A binder for this site must cover greasy side chains while accommodating the charges beside them. The target, a DUF721 domain-containing protein from a Candidatus Moranbacteria bacterium, presents phenylalanine, isoleucine and leucine among both basic and acidic residues. All structures and binding effects here are computed predictions, not experimental findings.

The target sequence: MRSLKEFFGKRGSSDQCGPLYDKTVFFIFRKIIREEYGTRGAAELEPASFSEGVLAVKSRNPLYSNELIIRQESIREKINSALEQDAVQELRLVRYAA

The starting design, a 90-residue minibinder: GASVYEELDEVLSFFKYVVNRIENLKKKLKKMSPNDPDYKRYMRKLKRAKKKLIEVFSDFKELVYENESNNAKAKRIERIFKRLFKKAMQ

A model of the two together, with the target as the first chain:
């Protein structure tokens, strides 16, 4: 009987009762943004929610939001690489709730 | 803007995520023969995960230092990190 081929690639415990928490994804997003765009970028690109593969990001600075749009596939791949699973399927820009 | 308290929760969440990955890799390796063709690959994954845990602990310290916020929450989280780190690195 063959097991799931990506068992370890899906957090190493794909059938465990340990969900991937949004805060885990938020940490990785902030770390990657700080590495790519510095502290200014990390302040201007705020992770807001993660649900059903969609990471929503708030931005109030068009320069950084445009950078995120341009590089969204690269950023998504870096997040998933750090998680060692294909967890983030889409990055979505949302407006600040003012 | 996330507060320092929110970011402390986030680093704790990822730290626990990496600890869980380390423990699962240990369990996998325990069930494998050292002669299994995949044994070396999982050993490399374990080594990488342990290095990641060291990096996350450093990220936590930097967060506390940059915000000058060695408050009660940060001290509690550090105690959790030290306990989990010791267990994971065994």
């Amino acid at each position: 009987m063959r097991s799931l081929k990506e068992f370890f690639g899906k957090r190493g415990s794909s059938d465990q009762c340990g969900p991937l928490y949004d805060k885990t994804v938020f940490f990785i997003f902030r770390k990657i943004i700080r590495e790519e765009y510095g502290t200014r970028g990390a302040a201007e690109l705020e992770p807001a929610s993660f649900s059903e593969g969609v990471l929503a990001v708030k931005s109030r600075n068009p320069l950084y939001s445009n950078e995120l749009i341009i590089r969204q596939e690269s950023i998504r791949e870096k997040i998933n690489s750090a998680l060692e699973q294909d967890a983030v399927q889409e990055l979505r820009l949302v407006r600040y709730a003012a | 803007g996330a507060s320092v308290y929110e970011e402390l929760d986030e680093v704790l969440s990822f730290f626990k995520y990496v600890v869980n990955r380390i423990e699962n890799l240990k369990k996998k390796l325990k069930k494998m023969s050292p002669n299994d063709p995949d044994y070396k690959r999982y050993m490399r994954k374990l080594k990488r995960a342990k290095k990641k845990l060291i990096e996350v602990f450093s990220d936590f310290k930097e967060l506390v230092y940059e915000n000058e916020s060695n408050n009660a929450k940060a001290k509690r989280i550090e105690r959790i990190f030290k306990r989990l780190f010791k267990k994971a690195m065994q």

Replacements are always in the binder, and each step starts from the best design so far.

What does A2->L + E66->D do? Binder A2 forms a backbone hydrogen bond with target E46, while E66 makes no lasting contact. The design ranks worse. L2 leans on target R30, but the binder shifts and its E7 loses that arginine, perhaps displaced by the leucine.

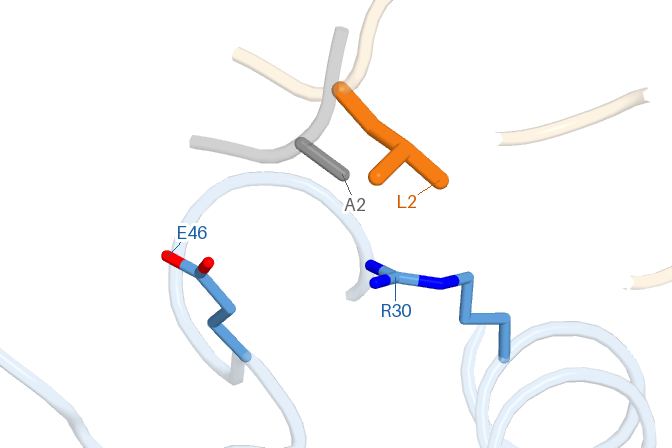
A2->L near target R30 and E46, with the old side chain gray, the new one orange and target residues blue. Dashes in these pictures mark polar contacts in a single prediction; the description keeps to bonds found in a majority of the models.

How does D9->Q + K52->D fare? Binder D9 rests against target K23, and K52 grazes target A82. This is a far poorer predicted binder. Q9 still meets K23, but D52 loses touch and the binder moves. Removing an acid beside a lysine could hurt, as could the charge reversal.

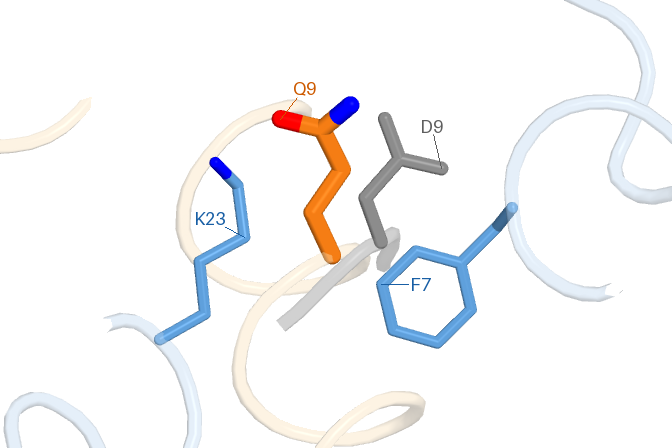
D9->Q near target F7 and K23, with the old binder laid onto the new pose.

What about A2->E + E7->A? Binder A2 bonds to target E46, and E7 lies against target R30. The predicted effect is strongly negative. Neither new residue holds a contact, and the binder repositions. E2 may be repelled by E46, while alanine is probably too short to reach R30.

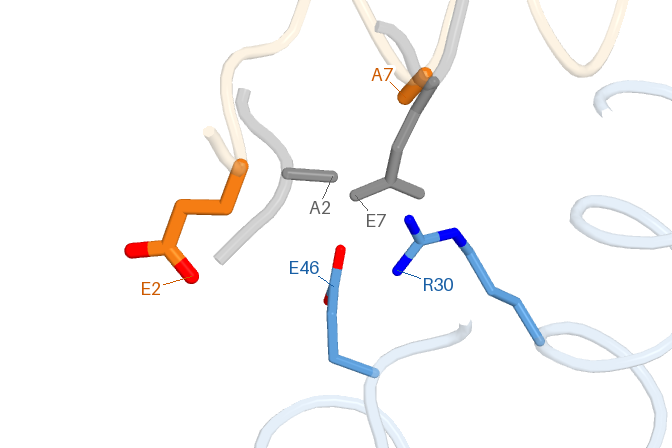
A2->E + E7->A near target R30 and E46.

What follows from E10->P + L25->F? Binder E10 touches target K23, F26 and F27 and forms a salt bridge with R30; L25 touches target F8. The design ranks far worse, and no reliable bound arrangement emerges. Proline plausibly disrupts the first helix as well as removing the bridge, though F25 may contribute.

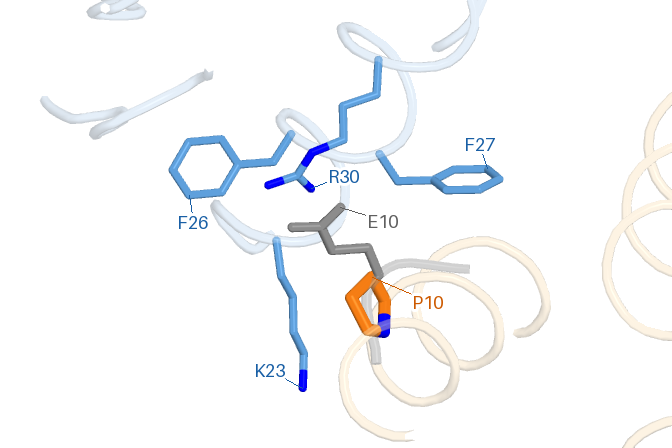
E10->P with target K23, F26, F27 and R30.

How does E7->L + V11->H compare? Binder E7 meets target R30, and V11 meets target F27. The ranking is essentially unchanged. Both new residues keep those partners in a shifted arrangement, suggesting some tolerance here, but neither is carried forward.

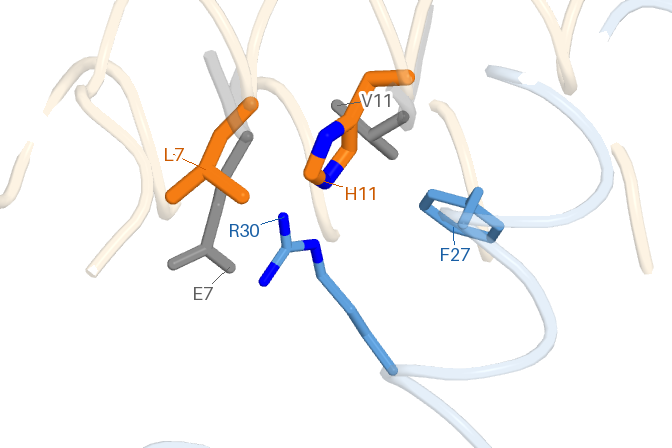
E7->L + V11->H beside target F27 and R30.

What happens with L25->M + D59->E? Binder L25 touches target F8, while D59 touches target F27 and pairs with K31. The design is predicted to bind worse. E59 keeps the salt bridge but leaves F27, and M25 loses its contact. Preserving charge may not make up for lost packing.

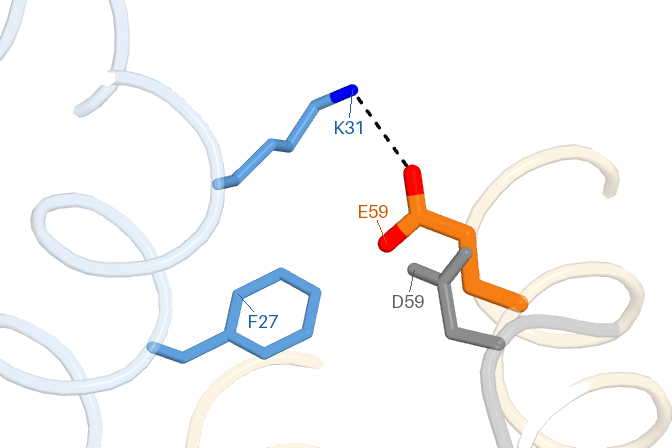
D59->E beside target F27 and K31.

And D9->F + E55->Q? Binder D9 sits against target K23, and E55 forms a salt bridge with target K31. The pair is predicted to destabilize the complex greatly. F9 only brushes K23, Q55 disengages and the binder shifts. Losing two acids facing lysines is a likely cause.

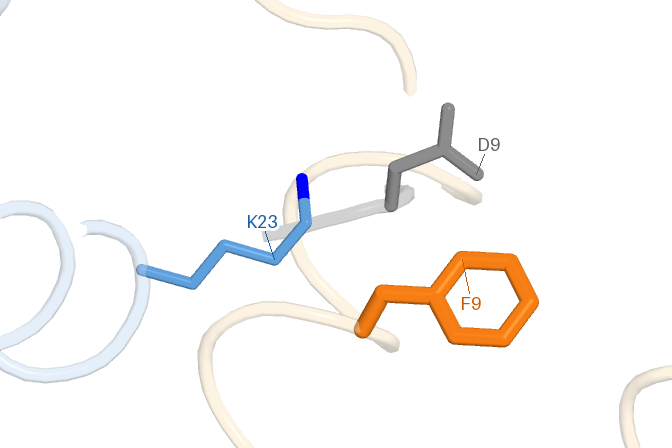
D9->F beside target K23.

Where does D9->A + R48->L lead? Binder D9 adjoins target K23, and R48 pairs with target E84. The design ranks much worse. A9 still touches K23, but L48 loses the bridge and the binder moves. All three replacements of D9 remove its charge, which may matter, yet none comes alone.

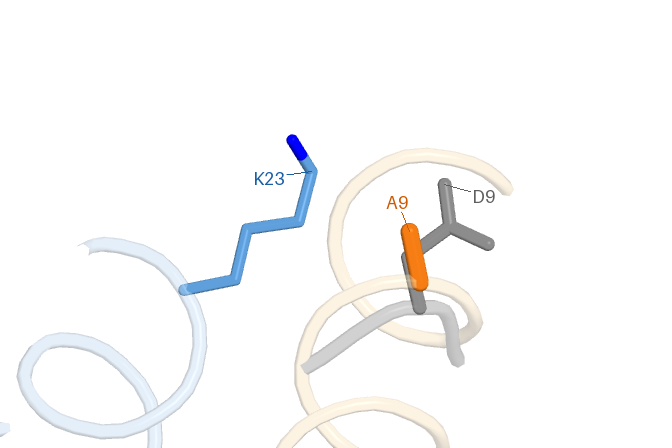
D9->A beside target K23.

What comes of F14->Y + Y42->K? Binder F14 nestles against target T24, F27 and I28, and Y42 touches target F8. Predicted binding stays about level, and neither replacement is kept. Y14 retains the same neighbors, while K42 trades F8 for a salt bridge with target D15, possibly an even exchange.

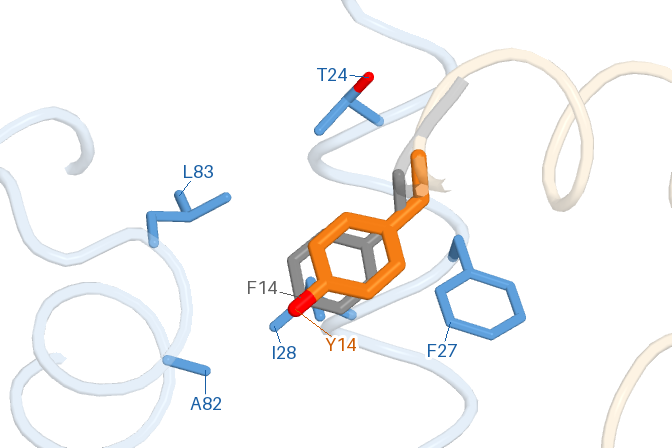
F14->Y among target T24, F27, I28, A82 and L83.

What is the effect of G1->S + R21->L? Binder G1 grazes target E46, and R21 lies along target E84, forming a salt bridge. The result is a better predicted binder, and both replacements are carried forward. S1 remains marginal, and L21 touches E84 without the bridge. Binder K52 now rests on target A82, and V56 on target F27, so closer packing may outweigh the lost charge pair.

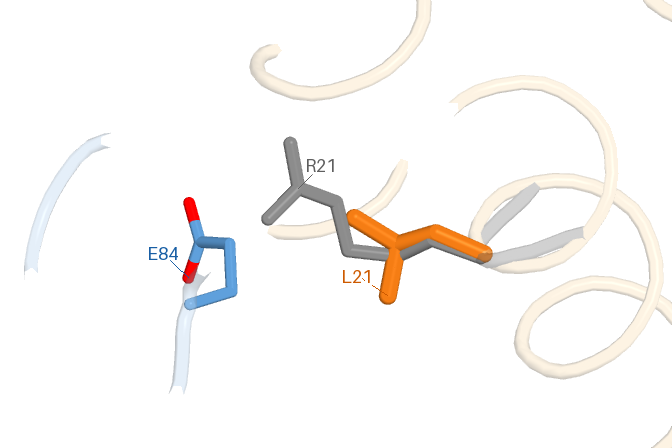
R21->L beside target E84, with the old binder laid onto the new pose.

How about S13->T + N20->D? Binder S13 touches target K23 and hydrogen-bonds to both the backbone and side chain of T24; N20 skims target C17 and G18. The design is predicted to bind far worse. T13 meets target Y21 and K23 but loses the T24 bonds, D20 meets C17, and the binder shifts. Threonine's extra methyl may spoil a tight polar fit, though the new acid could share the blame.

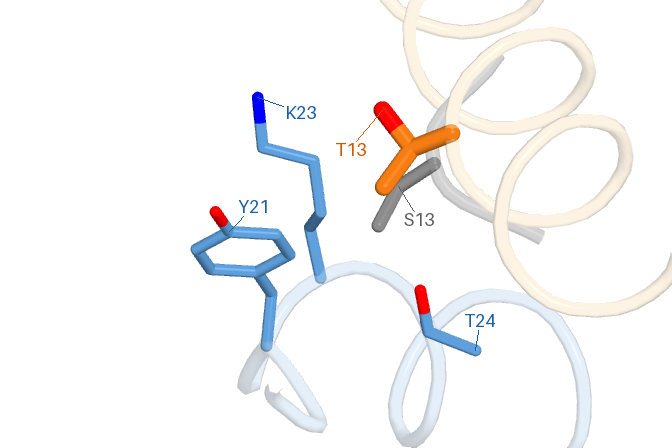
S13->T near target Y21, K23 and T24.

What does Y17->W + D59->L bring? Binder Y17 contacts target C17, L20, T24 and L83, hydrogen-bonding to the L83 backbone and Q85. Binder D59 touches target F27 and pairs with K31. The ranking falls sharply. W17 and L59 keep the packing but lose the hydrogen bonds and salt bridge, suggesting that greasy contact alone is insufficient.

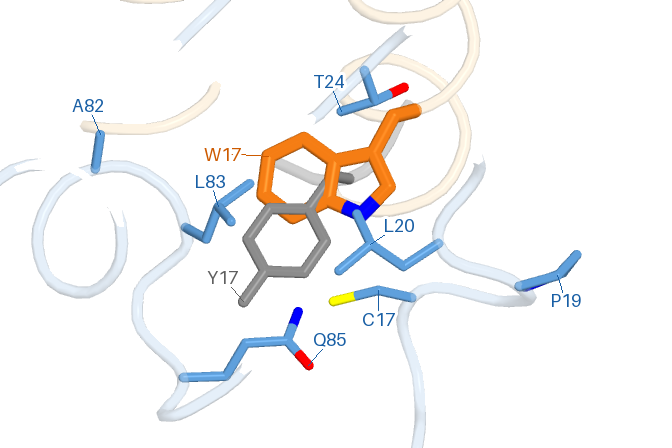
Y17->W among target C17, L20, T24, L83 and Q85.

What happens with F14->Y + V18->L? Binder F14 lies against target T24, F27 and I28, while V18 has no stable contact. The predicted effect is positive, and this becomes the best design so far. Y14 adds hydrogen bonds to T24 and the backbone of target A82, and L18 grazes A82. The same tyrosine brought no gain alongside K42, so its effect may depend on L18 or the replacements already kept.

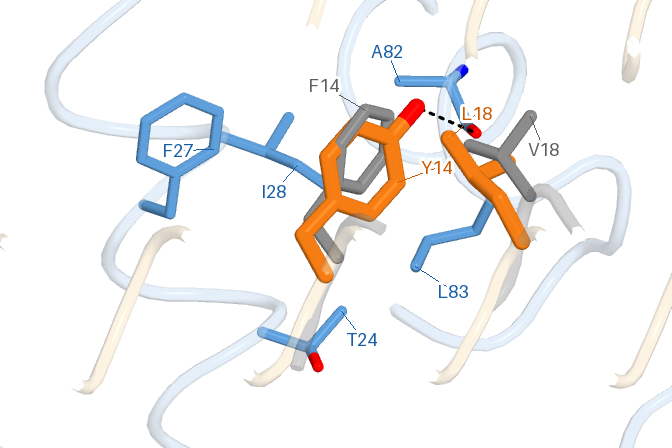
F14->Y + V18->L near target T24, F27, I28, A82 and L83.

How does L21->R + N24->F turn out? Binder L21 touches target Q16, C17 and E84, and N24 bonds to the Q16 backbone. The design ranks worse. R21 regains the E84 bridge and F24 meets target D15 and C17, but both leave Q16, and binder Y14 loses its hydrogen bonds. The bridge apparently cannot repay those losses.

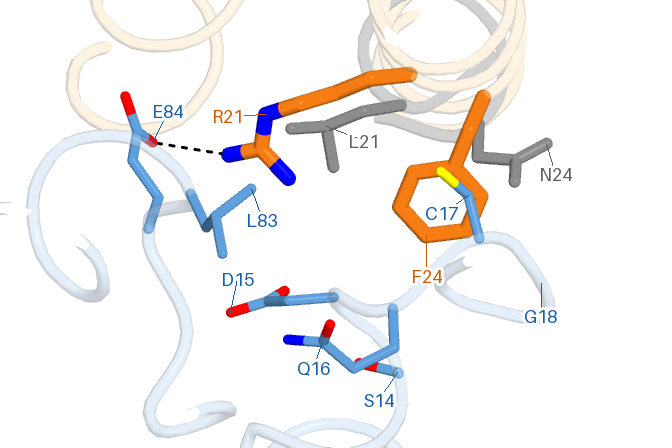
L21->R + N24->F near target D15, Q16, C17 and E84.

What about D38->E + R41->F? Binder D38 has no persistent partner, and R41 skims target K10. The design ranks about the same and is set aside. F41 rests against K10 and E38 just reaches it, suggesting that this edge contributes little.

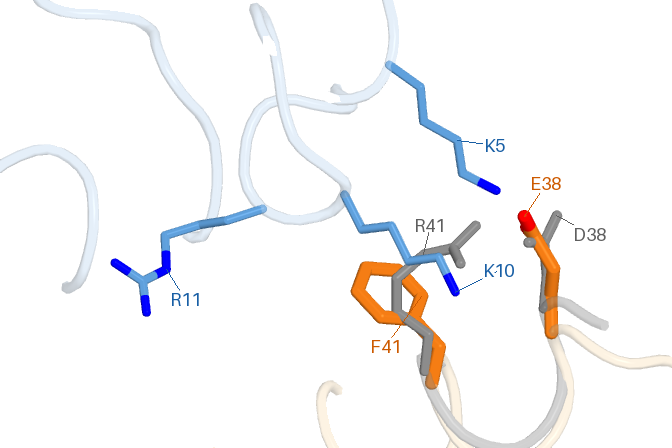
D38->E + R41->F near target K5, K10 and R11.

What results from A2->Y + D59->L? Binder A2 brushes target R30 and E46, while D59 touches target F27 and pairs with K31. This is a poorer predicted binder. Y2 leans on R30, and L59 touches K31 without a salt bridge. The missing charge may matter, although every larger residue tried at position 2 also accompanies a decline.

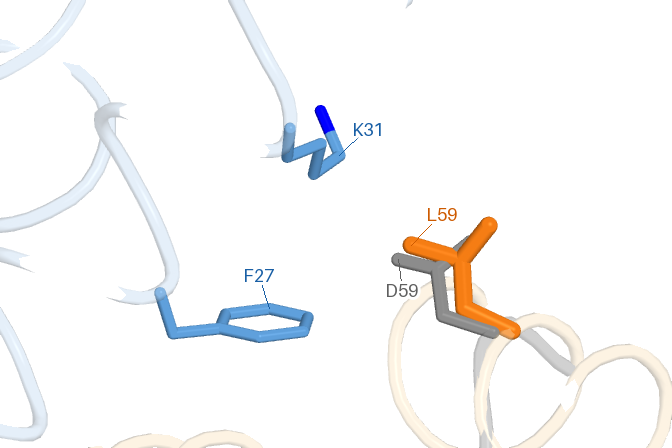
D59->L beside target F27 and K31.

How does Y17->F + L21->K fare? Binder Y17 hydrogen-bonds to target L83 and Q85, and L21 contacts target Q16, C17 and E84. The predicted effect is negative. F17 keeps much of the packing but has no hydroxyl for those bonds. K21 pairs with E84 yet gives up leucine's packing, and binder Y14 loses its hydrogen bonds. Either replacement could be responsible.

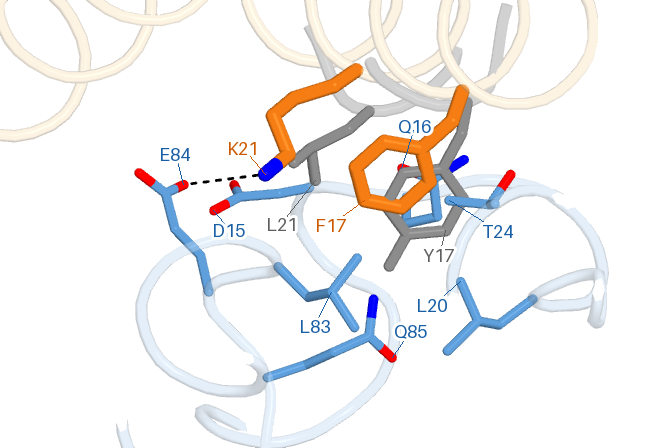
Y17->F + L21->K near target Q16, L20, T24, L83, E84 and Q85.

The best design overall carries G1->S + F14->Y + V18->L + R21->L. It ranks far better than the start, and its interface is predicted with confidence.

Its sequence: SASVYEELDEVLSYFKYLVNLIENLKKKLKKMSPNDPDYKRYMRKLKRAKKKLIEVFSDFKELVYENESNNAKAKRIERIFKRLFKKAMQ

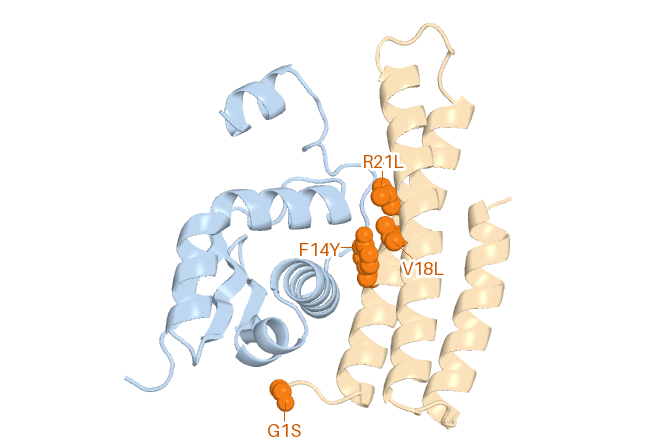
The final complex, with the target pale blue, the binder pale orange and side chains that differ from the start as orange spheres.

Since replacements come in pairs, individual preferences remain inferences. At the center, the predictions favor a small serine at binder position 13 to bond with target T24, and tyrosines at 14 and 17. Their rings cover target F27, I28, L20 and L83, while their hydroxyls can reach the backbone of A82 and L83. Beside the target's Q16 and C17, they favor leucine at binder position 21 and asparagine at 24.

Around this center, they favor complementary charges: binder D9 facing target K23, E10 facing R30, E55 and D59 facing K31, and R48 and K52 facing E84. They argue against removing these charges, placing proline in the first helix, enlarging binder positions 2, 13 or 59, and trading hydrogen bonds for hydrophobic contact alone.